The target was a lipid/polyisoprenoid-binding YceI-like domain-containing protein from Bosea: MTIRSFLALLLSAALATAVSAEPSSVLRPGSGEVSFTAKRFGVSTASGIFGHVDGAISLDFDHPERSRIRMTIETASLHTGTALVDGFVKGESMLDVGHYPTATFVSEQISRVDGRSLVIRGRLTIRATTQQVSVSAIAERDPATMRPGERLPFRATAAFSRNAFDIGRDVNVVDDQVDLAIRGEILR

The starting design was a 64-residue minibinder: MSEEILEDMNKQQFIFHADFLEEVFEYFLKRADEEDREEIEEEYREELEELFEVFLRSQARAEE

In silico complex, binder last:
């Protein structure tokens, strides 16, 4: 083994360690829930919950703008309470889950509004389309006050244009805007 | 999983949910083979009845 080979191994190990430290998610496993609401003239008309959501929240408690968020939703995990509606929303004209098994959100810029609130700008990918969206998140109290082992509920909201994602362009019984609600718990 | 979907419903929400459900029904009816049509019609009737029951329970709670 040459000195050059040994140094490359040490450098690789250091990079792997840094990456491993970064993935420590504060999202309590199994606490995440993503729901949607479609309205008609401002009145709730259809709604559902995605049952399988994988999420990674790498929260920097001192510098929240340095946090990283990646969320992945299994599109076939949709439950609306109605089998017929489930099939429709999963169908080729809507989410098209046979071709697009996941929807993803990746954060790009995070701004602190106050001690408990963030605005998260990022890229939402549904079907073959990626659009920038803003997510408003609020925790029950300032995460900087958490002690080890504490749980902290949070909620987030976002909205998107379903036409921009080619979701049900011919469906006129609901408005273009879809509201997302996200819930979960931070674990310190 | 949350059970907050359709737990409470006013008249306007009921009408709009029913319109949406009819759109879903029409979508599948247009695409169904003849042997599947009766099942789709039965599922639609069942879901519409459930939607109406949610509405009635909501009206009963509002009158307490």
């Amino acid at each position: 083994m040459t000195i050059r080979s040994f140094l490359a191994l040490l450098l690789s190990a250091a990079l792997a360690t840094a990456v491993s430290a970064e993935p420590s998610s504060v999202l309590r496993p199994g606490s995440g829930e993503v729901s949607f609401t479609a309205k008609r003239f401002g009145v709730s008309t259809a709604s559902g919950i995605f049952g399988h959501v994988d999420g990674a929240i790498s929260l920097d408690f001192d510098h929240p703008e340095r946090s990283r968020i990646r969320m992945t939703i299994e599109t076939a995990s949709l439950h609306t309470g109605t089998a017929l509606v489930d099939g429709f929303v999963k169908g080729e004209s809507m989410l098209d889950v046979g071709h697009y098994p996941t929807a993803t959100f990746v954060s790009e810029q995070i701004s602190r509004v106050d001690g408990r609130s963030l605005v998260i700008r990022g890229r939402l990918t549904i079907r073959a389309t990626t659009q920038q969206v803003s997510v408003s998140a609020i925790a029950e109290r300032d995460p900087a006050t958490m002690r080890p082992g504490e749980r902290l509920p949070f909620r987030a909201t976002a909205a998107f244009s379903r036409n921009a994602f080619d979701i049900g362009r011919d469906v006129n019984v609901v408005d273009d805007q879809v509201d997302l609600a996200i819930r979960g718990e931070i674990l310190r | 999983m949350s059970e907050e979907i359709l737990e409470d419903m006013n008249k306007q929400q009921f009408i709009f949910h029913a319109d949406f459900l009819e759109e879903v029904f029409e979508y599948f009816l247009k695409r169904a083979d003849e042997e599947d049509r009766e099942e789709i019609e039965e599922e639609y009737r069942e879901e519409l009845e459930e939607l109406f029951e949610v509405f009635l329970r909501s009206q009963a709670r509002a009158e307490e």

The site combined a strand region of the target around V43 to A46, a helical stretch carrying L84, V85 and F88, and nearby loops. The binder's first helix lay across it, while its second reached the target's T82. All structures and effects on binding described here came from prediction, not from laboratory measurement.

Trial 1 combined E4Q, at a binder loop position without steady target contact, with F28H in the first helix, where phenylalanine touched the target's L84, G87 and F88. The variant was predicted to bind much more tightly and became the best design so far. H28 kept L84 and G87 and added a hydrogen bond to the L84 backbone. That bond, impossible for a phenyl ring, was a plausible cause, though neither substitution was tested alone.

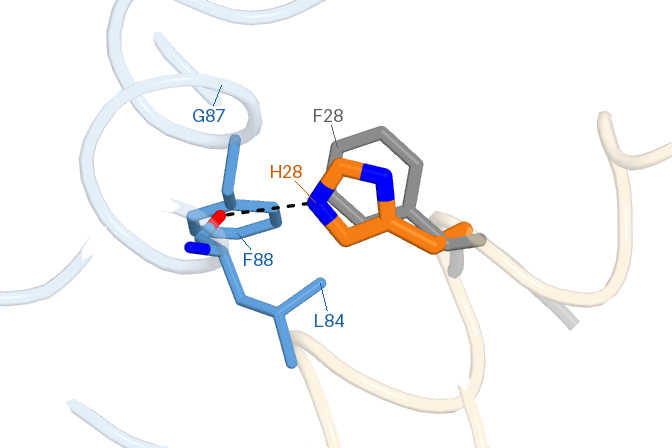
F28H beside the target's L84, G87 and F88, with the old side chain gray, the new one orange and target residues blue. In every panel, a dashed line is a polar contact in that particular model; the description keeps to bonds found in a majority of the models.

Trial 2 made V24L in the first helix, where valine rested against the target's L84, V85 and F88. Predicted binding was far weaker. Leucine also reached V173, but the binder shifted and lost contacts with V43, T45 and A46, suggesting that the extra bulk did not fit.

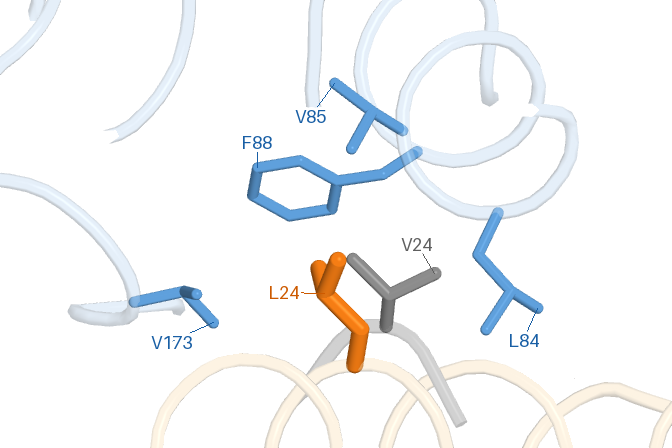
V24L with the target's L84, V85, F88 and V173.

Trial 3 replaced the same valine, facing L84, V85 and F88, with alanine (V24A). This design was predicted to bind more tightly and was carried forward. Alanine kept those neighbors, while the binder's H17 gained a hydrogen bond to S44 and contact with A46, and its I5 reached T80. The smaller side chain probably let the helix seat better.

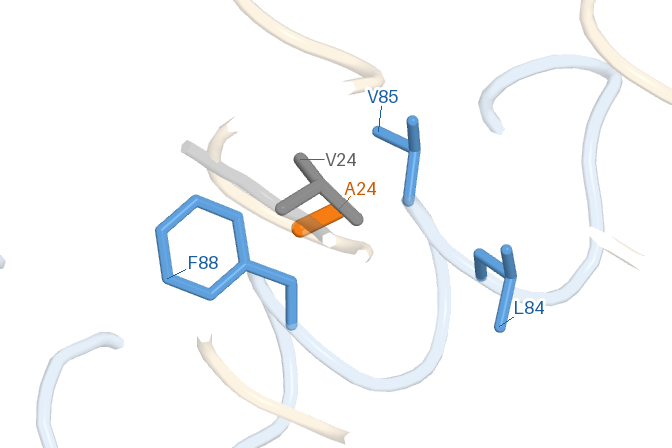
V24A with the target's L84, V85 and F88.

Trial 4 introduced F20E in the first helix, where the ring lay among the target's A46, V85, F88, V89, M94, V173 and V174. The variant was predicted to bind far more weakly. It could not be placed reliably on the target, probably because a charge is costly to bury in such a hydrophobic pocket.

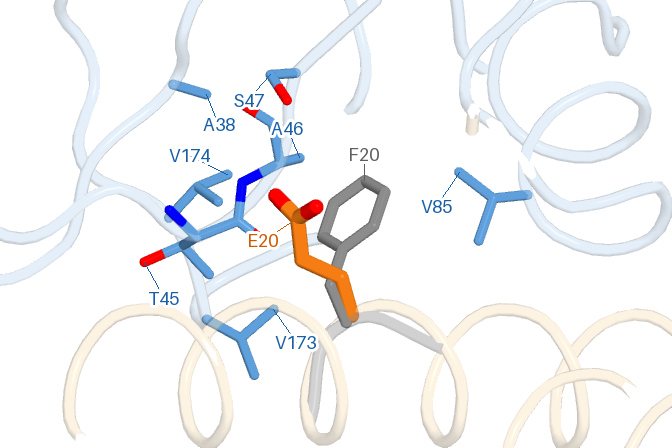
F20E laid onto the earlier pose, with the target's T45 to S47, V85, V173 and V174.

Trial 5 paired Q13P with E47N. The binder's Q13 touched V43; its E47, in the second helix, contacted T82 and L84 and hydrogen-bonded to T82 and the backbone of A83 and L84. Weaker binding was predicted. Asparagine kept the backbone bonds but lost the one to T82. Proline only grazed V43 and S44, and H17's bond to the T45 backbone disappeared, perhaps through helix distortion. Either substitution could have been responsible.

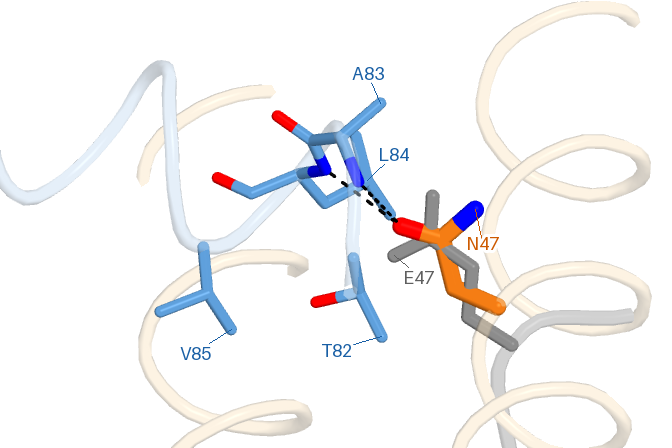
E47N with the target's T82 to V85.

Trial 6 tested H17Q, at a histidine that touched the target's T45 and A46 and hydrogen-bonded to S44 and the T45 backbone. Predicted binding hardly changed, so histidine stayed. Glutamine retained only the T45 contact; a new bond from the binder's Y27 to the E92 backbone may have compensated.

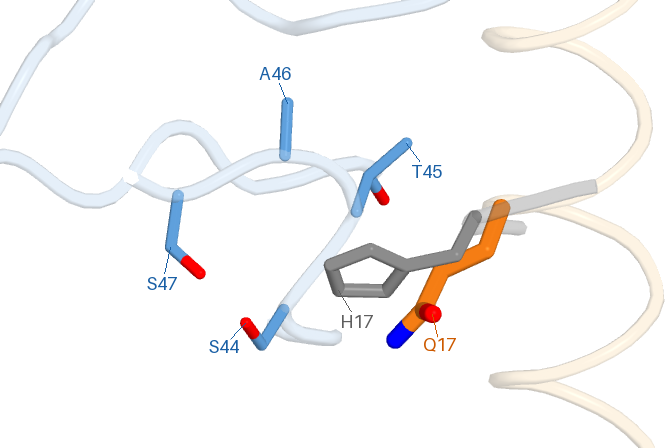
H17Q with the target's S44 to S47.

Trial 7 joined M1Y, at the binder's terminus beside the target's T82, with L21D, where the first helix met L84 and V85. The pair was predicted to bind much more weakly. No dependable complex emerged. Aspartate against hydrophobic side chains was the likelier cause, although it was not isolated.

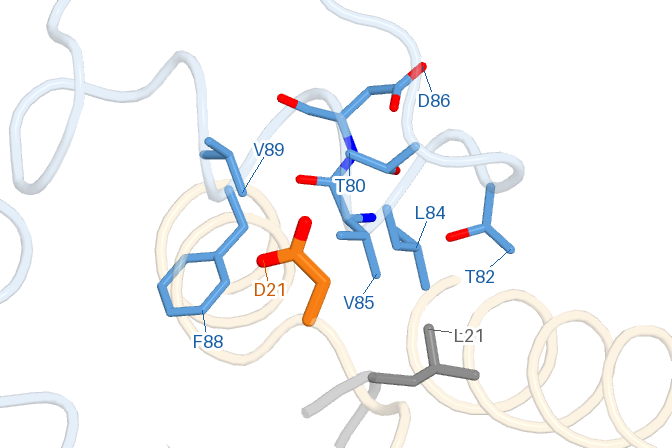
L21D laid onto the earlier pose, with the target's T82, L84, V85 and F88.

Trial 8 made I5T in the binder's opening loop, which touched the target's I49, H79 and T80. The variant was predicted to bind about as tightly and was not kept. Threonine met S47 and hydrogen-bonded to the T80 backbone, apparently an even exchange.

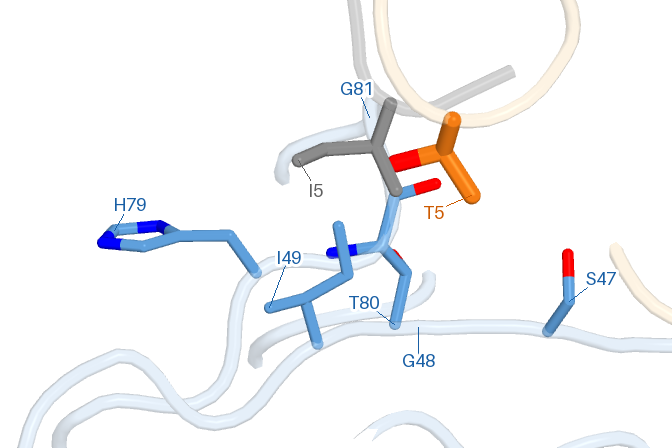
I5T with the target's S47 to I49 and H79 to G81.

Trial 9 combined Y27M and R31A in the first helix, where tyrosine lay against the target's F88 and arginine formed a salt bridge with E92. The prediction was for weaker binding. Methionine still touched F88, but the salt bridge vanished, as did contacts with M94 and V173 and E47's bond to T82. Losing the charge pair, the aromatic ring or both may have loosened the fit.

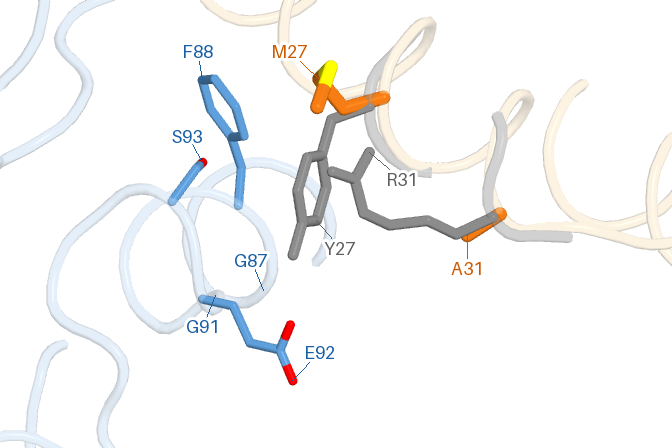
Y27M and R31A with the target's G87, F88 and E92.

Trial 10 tried Y44F in the second helix, next to the target's L84. Binding was predicted to be essentially unchanged, and tyrosine remained. Phenylalanine preserved the contact, so the hydroxyl seemed dispensable.

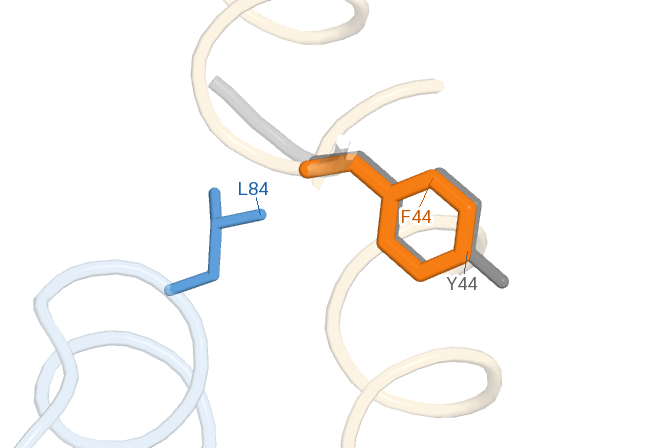
Y44F with the target's L84.

Trial 11 coupled F20E, in the hydrophobic pocket, with E47Q, at the glutamate bonded to the target's T82, A83 and L84. This variant was predicted to bind far more weakly. Its placement was unreliable, as with F20E alone, so little could be learned about glutamine.

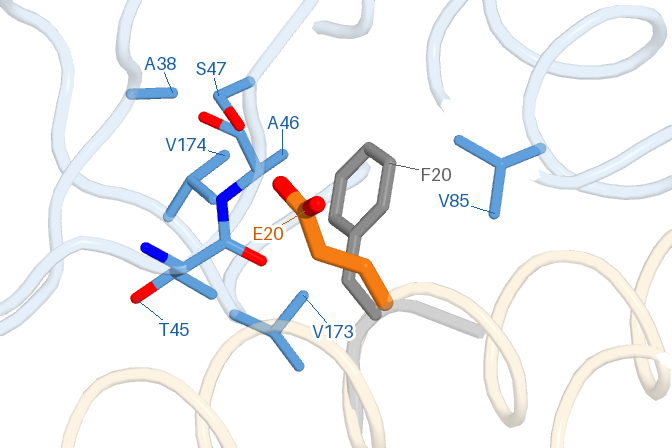
F20E laid onto the earlier pose, with the target's A46, V85, V173 and V174.

Trial 12 made S2R at a binder loop position touching the target's G81. Predicted binding stayed level, and serine was retained. Arginine hydrogen-bonded to the G81 backbone, which perhaps counted for little at a flexible chain end.

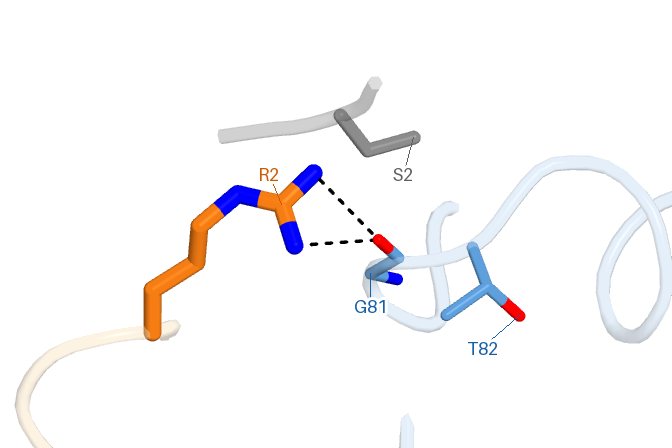
S2R with the target's G81 and T82, the old binder laid onto the new pose.

Trial 13 tested E47L by itself, replacing the glutamate bonded to T82 and the A83 and L84 backbone. The design was predicted to bind more weakly. Leucine still touched T82 and L84 but made no hydrogen bonds, and H17 lost its bond to S44. Although the binder's E43 picked up the L84 backbone, the site apparently needed hydrogen bonding from position 47.

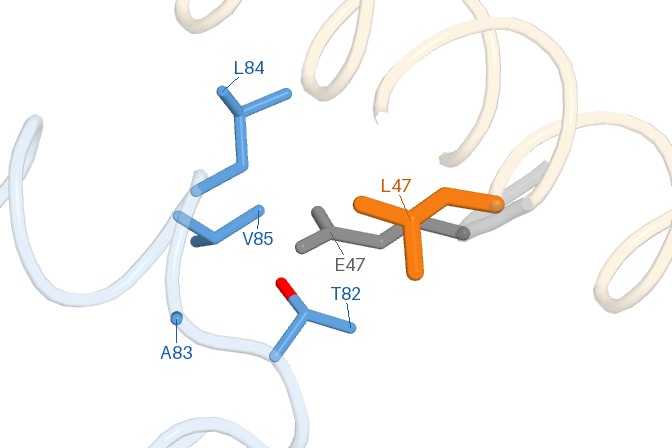
E47L with the target's T82 to V85.

Trial 14 paired Q13N, beside the target's V43, with E47H, at the same hydrogen-bonding glutamate. Predicted binding weakened. Asparagine kept V43 and added a bond to the S44 backbone, while histidine lost the glutamate's bonds and the binder's Y44 left L84. The resemblance to E47L pointed toward position 47, without ruling out Q13N.

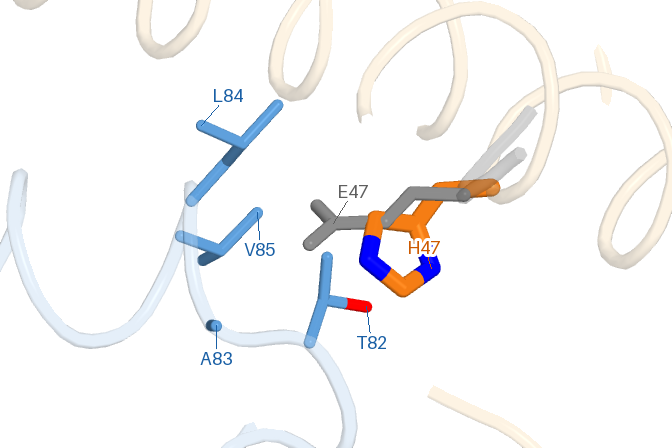
E47H with the target's T82 to V85.

Trial 15 combined Q12E, in the first helix against the target's V43, with I40V, in the second helix and only brushing L84. No real change in binding was predicted, and neither was adopted. Both contacts persisted, consistent with tolerant, peripheral positions.

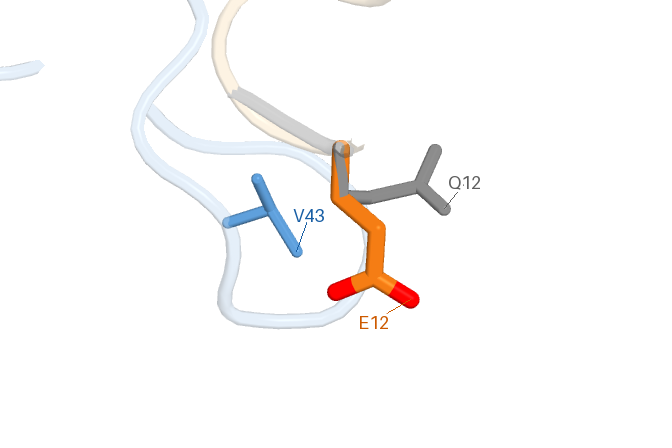
Q12E with the target's V43.

The best design overall came from trial 3, carried E4Q, V24A and F28H, and was predicted to bind far more tightly than the start: MSEQILEDMNKQQFIFHADFLEEAFEYHLKRADEEDREEIEEEYREELEELFEVFLRSQARAEE

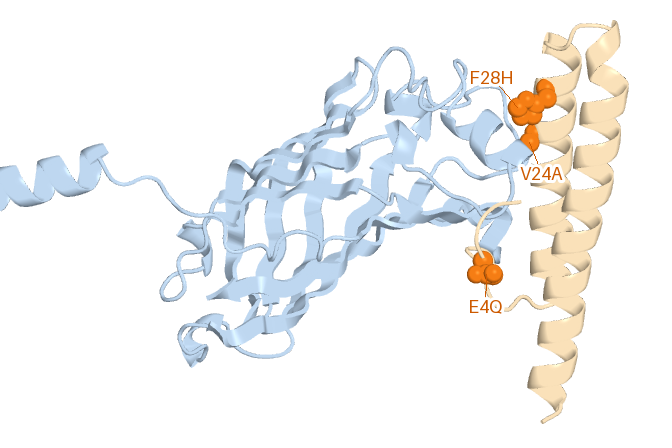
The final complex, target pale blue and binder pale orange, with side chains that differ from the start as orange spheres.

Against this target, the predictions favored a hydrophobic center on the binder's first helix: phenylalanine at 20 in the pocket, a small residue at 24 and, less certainly, leucine at 21. Around it they favored polar partners, notably glutamate at 47 for the target's T82 and adjacent backbone. Histidine at 28 for the L84 backbone, tyrosine at 27 for F88 and arginine at 31 for E92 were supported only by paired substitutions. Binder positions 2, 5, 12, 17, 40 and 44 tolerated the changes tried. The features to avoid were negative charge in the hydrophobic center, extra bulk at 24, loss of hydrogen bonding at 47 and possibly proline at 13.